# A helical minibinder against a bacterial ester cyclase

The starting design is a 64-residue minibinder that lays two helices across the strands of its target, a bacterial ester cyclase. The binding effects described here may be plausible, but they and the structures are computed, not measured.

Target: MSASQQQHTSQTELNKQIVRRFVEEVWNAGKLDVADELLAPNYIEHPSTPDESRPEEPTGPDGMKQFIKMFRGSFPDMEFTIERILAEGDEVAVHLTGRGTHLGELRGLPPTGKRVTIGGAAIHRLEQGKIMETYQVVDRLSLREQLGAPQMGDIDVE

Starting design: MSEEEKEYFRQFYRRMERILRAAALDGDQAEDAAELLRYVYEEVRRQWLGVPEEEFLRELGAGR

Here is the predicted structure of the unmutated complex.
Amino acid sequence: MSASQQQHTSQTELNKQIVRRFVEEVWNAGKLDVADELLAPNYIEHPSTPDESRPEEPTGPDGMKQFIKMFRGSFPDMEFTIERILAEGDEVAVHLTGRGTHLGELRGLPPTGKRVTIGGAAIHRLEQGKIMETYQVVDRLSLREQLGAPQMGDIDVE
Amino acid sequence: MSEEEKEYFRQFYRRMERILRAAALDGDQAEDAAELLRYVYEEVRRQWLGVPEEEFLRELGAGR
């Protein structure tokens, strides 16, 4: 509160709200058009596996919407829970737990029906009330183990 | 793991550490910041499966 150095009307509080809306409205509720409000036109999600050969993908909000749509198709009941969210300067750090049931095709893997729980962390940098870039680390090994899929090949959802 | 992947995780950990150390100066956030940093350390370490801990710690510090 006031004994802390935290400012309630500060940019950091507004930035956390934007990240919360991205998780709750876009990811959890599937309101993909809201991504245009929350992500900058030149938004970049940095891939953690830069050596992978991939076709050129759309960037910005359109690229992110395609990715989310694909992931939600594989896990139609997916839901992220924000375990912790903190902000400093123009950055927001978040700890997420994702849950879902593998009910749609994923990287050629037919639906397994298995329920998964995976953890991850992300850093979002914001400018002028929009998310400009995201770095993330996701527990991909645990995901593969829970799906029982050592032969899945590359997962674009990383 | 490629050198590019190692650099990604090194920079992720460092950026996270910087954010969380600054956030922890607010006493209300210090415990949450410590818990998140510990989570990130463990998760980054798991991405380096098969790398001895001494090498992992050296690589984590290489850009400092």

The binder's first helix runs from the target's loop around Ser48, over Tyr135 and Ile123, to Glu91. Its second crosses from the target's Arg84 over His95 to Asp139. Each candidate is built on the best design so far, the incumbent, and compared with it. Replaced residues always belong to the binder, and the residues they touch belong to the target.

## The strand face and its neighbouring loops

Q: Phe9 rests on Val137, Tyr39 hydrogen-bonds to the Gly119 and Gly120 backbone, Glu43 lies against Val137 and Asp139, and Gln47 bonds to the Val138 backbone. What follows from glycine, phenylalanine, aspartate and methionine in their respective places?

A: Predicted binding is essentially unchanged, and the incumbent stays. Gly9 loses contact and the hydrogen bonds go, but Phe39 still covers the target's His95 and Ala121, while Met47 reaches Val137. Retained and new packing may offset the losses.

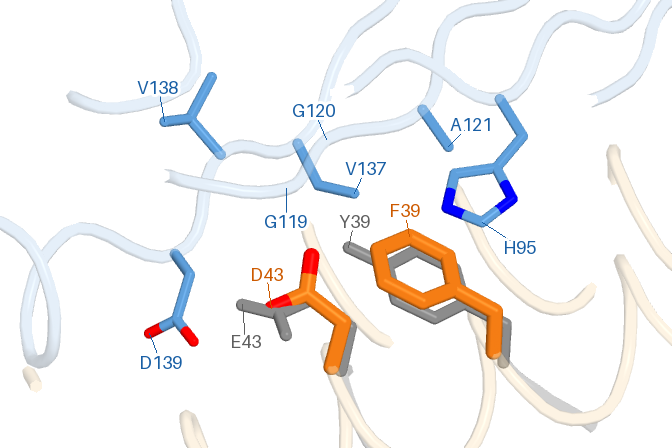
Phenylalanine for Tyr39 and aspartate for Glu43 near the target's His95, Gly120 and Asp139, with old side chains gray, new ones orange and target residues blue. Dashes in these pictures mark polar contacts in a single prediction; a bond that most other predictions lack is treated as absent in the text.

Q: What about lysine in place of Phe9, on Val137, with valine in place of Leu20, on Leu86?

A: The pair is predicted to be tolerated, without gain. Both new side chains only graze their partners, suggesting that these hydrophobic contacts contribute little.

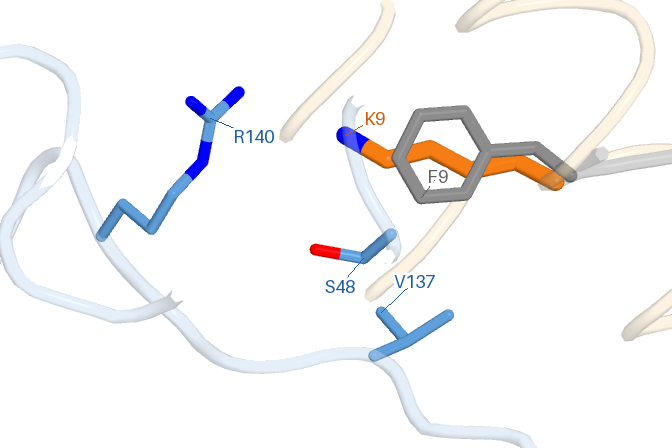
Lysine in place of Phe9, with the target's Ser48, Val137 and Arg140.

Q: Phe12 spans Ala121 to Ile123 and Tyr135 to Val137, while Leu36 sits on Ala93 and His95. How does a candidate fare with leucine in place of Phe12 and alanine in place of Leu36?

A: Predicted binding is greatly reduced. Leu12 reaches only the target's Tyr135 strand, and Ala36 leaves its former partners. Smaller side chains probably leave this largely nonpolar surface underfilled, though either replacement could dominate.

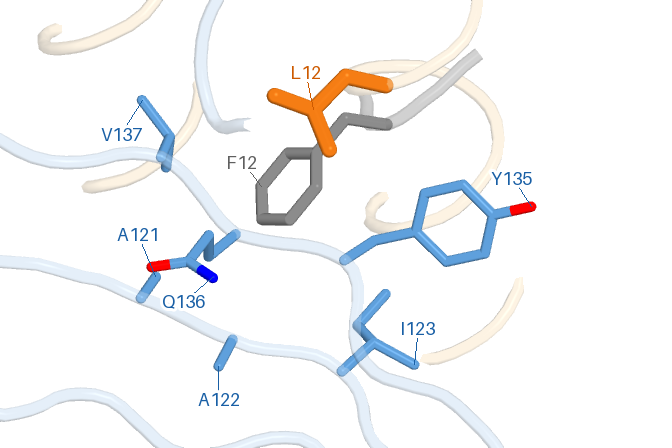
Leucine in place of Phe12, with the target's Ala121, Ile123, Tyr135 and Val137.

Q: Tyr8 lies against Pro47, Ser48 and Tyr135 and bonds to the Gln136 backbone; Glu43 faces the like charge of Asp139. What happens with glutamate in place of Tyr8 and arginine in place of Glu43?

A: The candidate scores below the incumbent. Arg43 forms a salt bridge with the target's Asp139, but Glu8 touches only Pro50. Losing the ring and its hydrogen bond plausibly outweighs the better charge match.

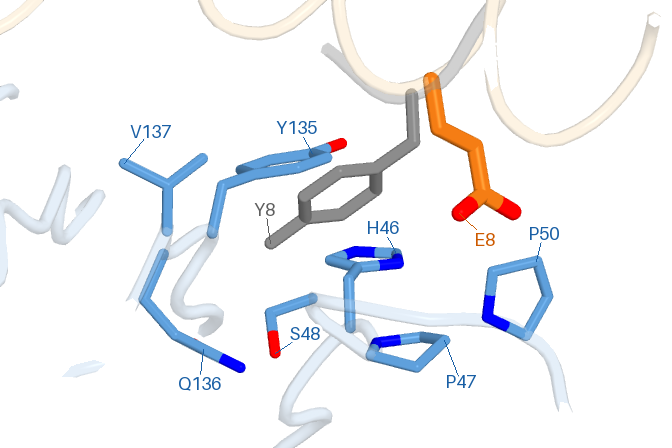
Glutamate in place of Tyr8, with the target's Pro47, Ser48, Pro50 and Tyr135.

Q: Glu5 lies near Asp51, Glu35 pairs with Arg84, Tyr39 covers His95, Gly120 and Ala121, and Gln47 bonds to Val138. What if they become arginine, aspartate, lysine and glutamate, respectively?

A: The combination is predicted to be damaging. Arg5 gains salt bridges to the target's Asp51 and Glu52, and Asp35 keeps its own. However, Lys39 retains only His95, and Glu47 loses the backbone bond. Exposed charge pairs may be poor compensation for an aromatic ring.

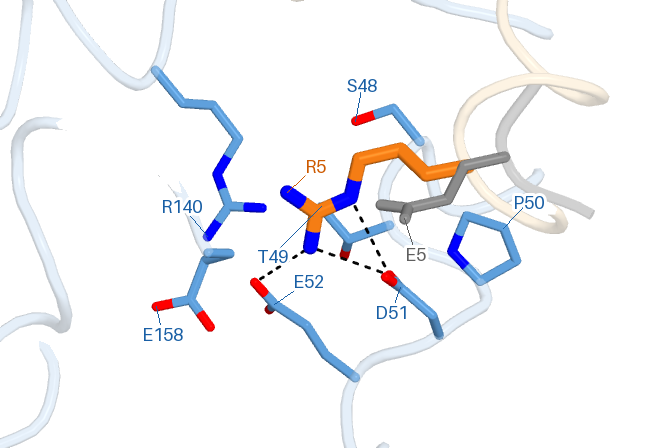
Arginine in place of Glu5, with the target's Thr49, Asp51, Glu52 and Arg140.

Q: Glu4 grazes Pro50, Met16 covers Ala93 and Ile123, Glu43 adjoins Asp139, and Arg46 forms a salt bridge with that aspartate. How do glutamine, alanine, aspartate and isoleucine serve in their respective places?

A: Predicted binding is reduced. Ala16 hardly reaches the target's Ile123, and Ile46 loses contact, leaving Asp43 facing Asp139 without the balancing arginine. Lost packing and unrelieved repulsion are both plausible causes.

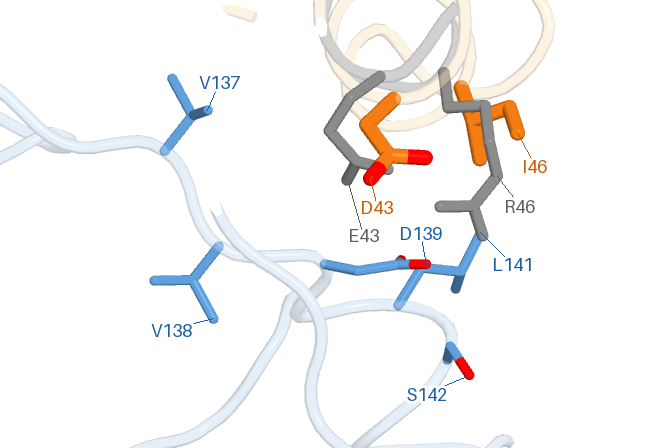
Aspartate for Glu43 and isoleucine for Arg46, with the target's Val137, Asp139 and Leu141.

Q: Phe12 spans two strands, Arg15 pairs with Glu91 while lying on Ile123 and Tyr135, Asp26 has no steady partner, and Gln29 touches Leu86. What comes of leucine, lysine, glutamate and phenylalanine in their respective places?

A: This candidate scores far below the incumbent. The model cannot place it reliably, so no new contacts can be read. Leu12 is a suspect, having appeared in the earlier large drop, but it is not isolated.

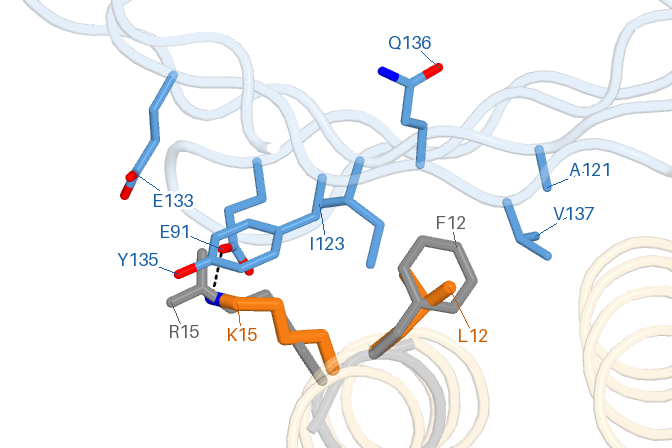
Leucine for Phe12 and lysine for Arg15, with the target's Glu91, Ile123 and Tyr135.

Q: Ser2 is free of the target, Tyr8 bonds to Gln136, Phe9 rests on Val137, and Glu43 adjoins Asp139. What if they become lysine, phenylalanine, methionine and aspartate, respectively?

A: Predicted binding is reduced. Phe8 and Met9 both still pack, but phenylalanine lacks the hydroxyl for the backbone bond. Since Asp43 and other replacements of Phe9 appear in tolerated candidates, that hydroxyl is a likely factor.

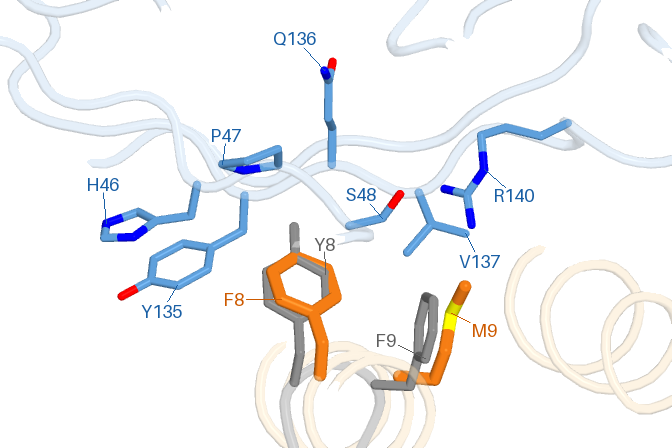
Phenylalanine for Tyr8 and methionine for Phe9, with the target's Pro47, Gln136 and Val137.

## The two flanks and the strands between them

Q: Ala33 brushes Leu86, and Gln47 bonds to the Val138 backbone. What is the effect of valine in place of Ala33 and methionine in place of Gln47?

A: They are predicted to be severely damaging. Met47 loses the bond, yet it also appears in the first, tolerated candidate, and Val33 still only brushes Leu86. The contacts do not explain so large a drop; branched valine might disturb the binder's own helix packing.

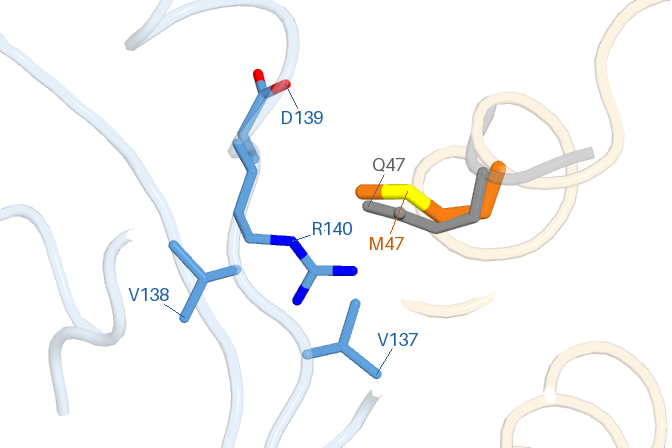
Methionine in place of Gln47, with the target's Val138, Asp139 and Arg140.

Q: Gln29 touches Leu86, and Glu35 forms a salt bridge with Arg84. What about histidine in place of Gln29 and arginine in place of Glu35?

A: Predicted binding is about the same, so the incumbent remains. His29 keeps its contact, and Arg35 lies against the target's Arg84 despite their like charges. This salt bridge appears dispensable, perhaps because water screens it.

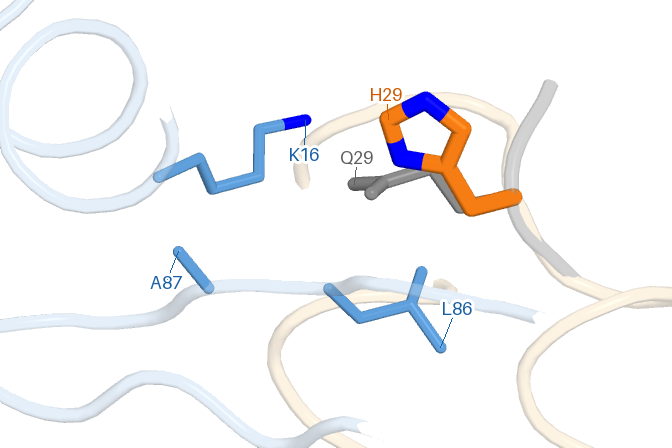
Histidine in place of Gln29, with the target's Lys16, Leu86 and Ala87.

Q: Phe12 spans the central strands, Asp32 touches Arg84 and Leu86, Leu36 covers Ala93 and His95, and Leu49 grazes Leu141. How do isoleucine, serine, alanine and glycine fare in their respective places?

A: Together they score below the incumbent. Ile12 reaches only the target's Val137, Ala36 makes glancing contacts, and the binder's Tyr8 loses its hydrogen bond. Again, the centre looks underfilled.

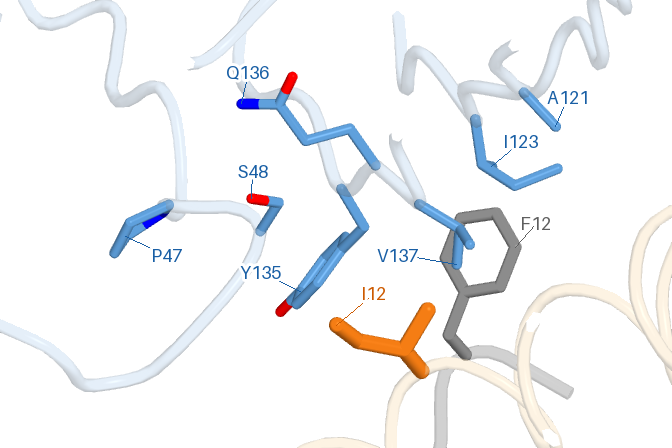
Isoleucine in place of Phe12, with the target's Ala121, Ile123, Tyr135 and Val137.

Q: With histidine in place of Leu36, on Ala93 and His95, and tyrosine in place of Arg46, the partner of Asp139, what changes?

A: Predicted binding is reduced. His36 keeps its partners and adds the target's Val94, while Tyr46 trades the salt bridge for contact with Leu141. Burying a polar ring may be costly, as may losing the positive charge.

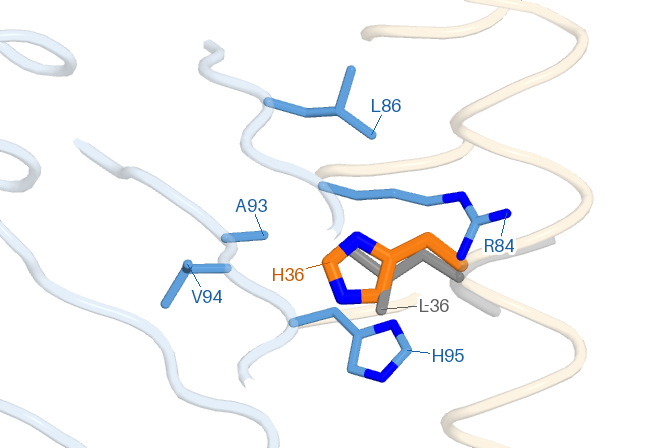
Histidine in place of Leu36, with the target's Ala93, Val94 and His95.

Q: Leu20 and Gln29 both lean on Leu86. What follows from alanine in place of Leu20 and leucine in place of Gln29?

A: The candidate scores about level with the incumbent and is not adopted. Ala20 scarcely reaches the target's Leu86, and Leu29 has no lasting contact. Close packing at this edge seems optional.

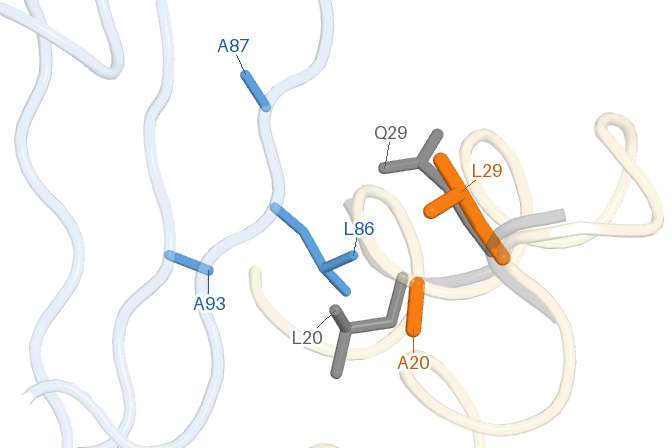
Alanine for Leu20 and leucine for Gln29, with the target's Leu86, Ala87 and Ala93.

## Around the target's Val137, Leu86 and His95

Q: Neither Val44, in the second helix, nor Gly61, in the third, touches the target steadily. What happens with leucine in place of Val44 and phenylalanine in place of Gly61?

A: Predicted binding is improved, and both replacements pass into the new incumbent. The longer Leu44 reaches the target's Val137, and the binder's Arg15 gains a hydrogen bond to Tyr135. Added hydrophobic packing is a plausible reason, though Phe61, still out of contact, could help indirectly.

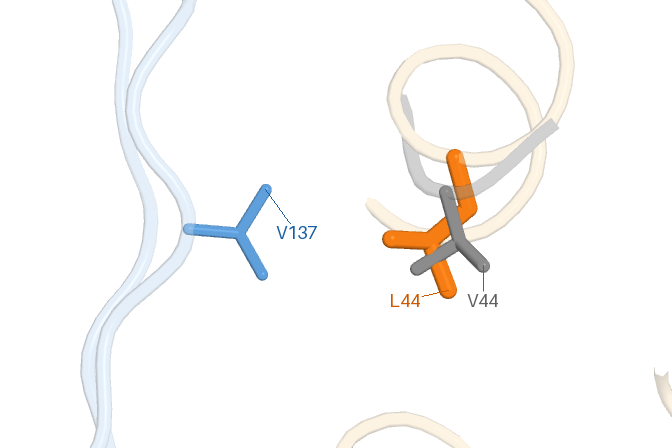
Leucine in place of Val44, with the target's Val137.

Q: Glu7 has no steady partner, and Phe9 rests on Val137. How do arginine in place of Glu7 and lysine in place of Phe9 compare?

A: They are predicted to be tolerated, and the incumbent stands. Arg7 stays clear of the target, while Lys9 skims Ser48 and Val137. Once more, position 9 seems not to need a ring.

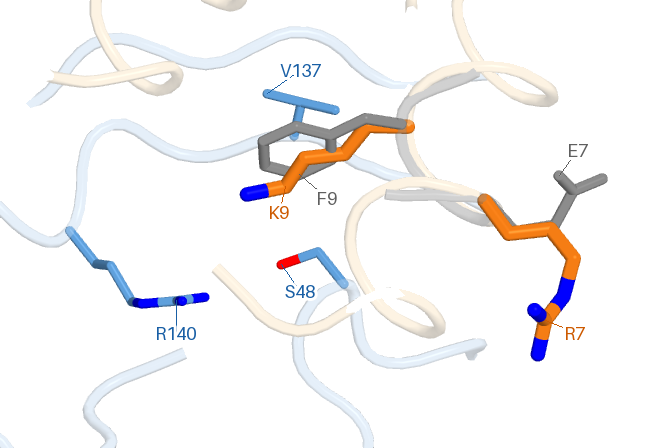
Lysine for Phe9 and arginine for Glu7, with the target's Ser48, Val137 and Arg140.

Q: Arg21 and Leu57 lack steady contacts, Gln29 touches Leu86, and Asp32 now pairs with Arg84 while touching Leu86. What about glutamate in place of Arg21, leucine in place of Gln29, proline in place of Asp32 and aspartate in place of Leu57?

A: The set is predicted to be advantageous, and all four replacements are carried forward. Leu29 and Pro32 only graze the target, Glu21 and Asp57 stay away, and the binder's Tyr8 gains a bond to the target's His46 backbone. These contacts hardly explain the gain; proline might steady the start of the second helix.

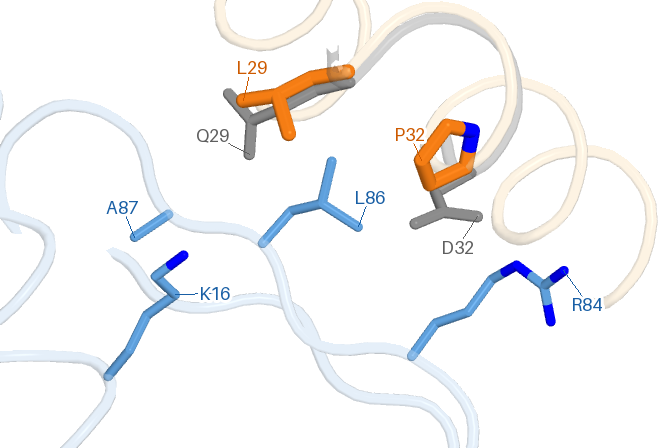
Proline for Asp32 and leucine for Gln29, with the target's Arg84, Leu86 and Ala87.

Q: Tyr39 bonds to the Gly120 backbone, and Glu43 lies against Asp139. What comes of phenylalanine in place of Tyr39 and alanine in place of Glu43?

A: The candidate scores below the incumbent, although the charge repulsion disappears. Phe39 packs without bonding, Ala43 makes little contact, and the binder's Gln47 loses its bond to Val138. These losses may add up, since Phe39 is tolerated in the first candidate, in different company.

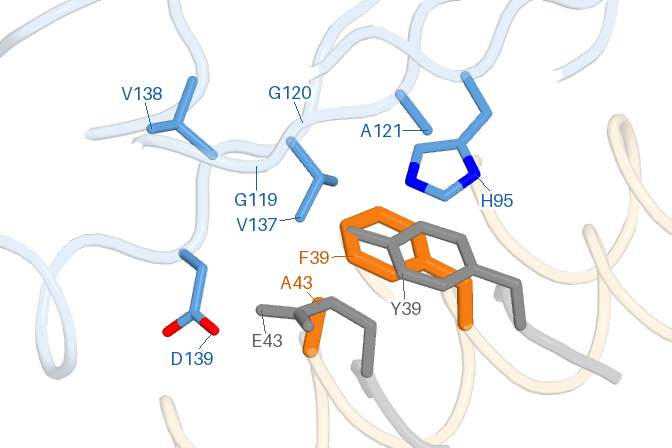
Phenylalanine for Tyr39 and alanine for Glu43, with the target's His95, Gly120 and Asp139.

Q: Phe12 spans the central strands, and Leu36 now touches Arg84 and Ala93 to His95. What about isoleucine in place of Phe12 and tyrosine in place of Leu36?

A: Predicted binding is sharply reduced, and no trustworthy arrangement emerges. Isoleucine may underfill one site while tyrosine crowds the other, but their effects cannot be separated.

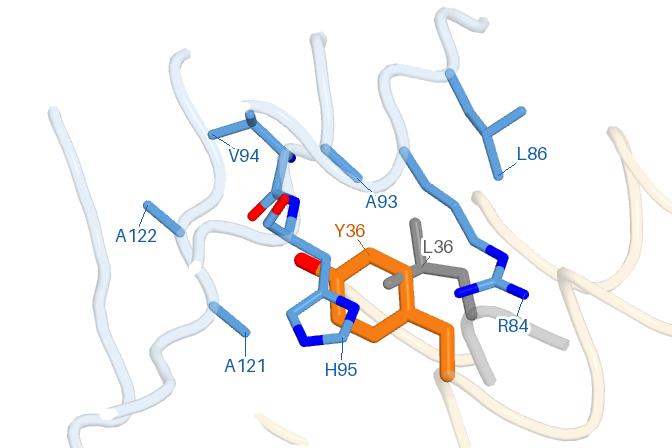
Tyrosine in place of Leu36, with the target's Arg84, Ala93, Val94 and His95.

## The whole interface

The best design carries Glu21, Leu29, Pro32, Leu44, Asp57 and Phe61. It scores far above the starting design, with a confidently predicted interface.

Final design: MSEEEKEYFRQFYRRMERILEAAALDGDLAEPAAELLRYVYEELRRQWLGVPEEEFDRELFAGR

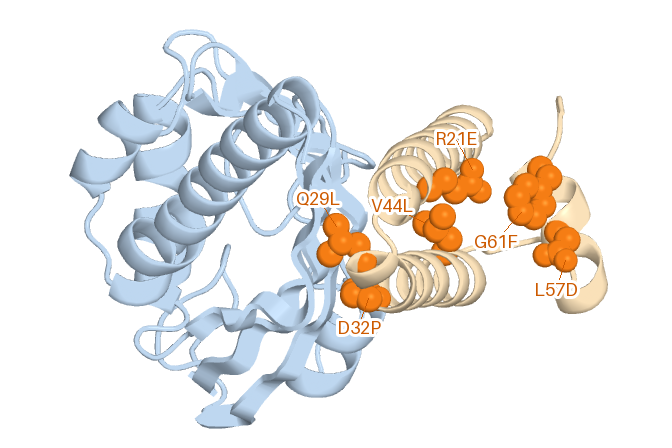
The final complex, with the target pale blue, the binder pale orange and side chains that differ from the start as orange spheres.

The predictions favor a well-filled hydrophobic centre. The binder's Phe12 spans the target's Ala121 and Tyr135 strands, Met16 covers Ile123, Leu36 sits on Ala93 and His95, and Leu44 reaches Val137. Around them, the predictions favor tyrosines at positions 8 and 39, which both pack and bond to exposed backbone. The binder's Arg15 and Arg18 answer the target's Glu91, as Arg46 does Asp139. Binder positions 9, 20, 29 and 35 appear more forgiving.

Because replacements come in groups, these individual roles remain inferences. The predictions argue against smaller aliphatic side chains at position 12, alanine or polar rings at 36, possibly valine at 33, and giving up the tyrosine rings while adding salt bridges elsewhere.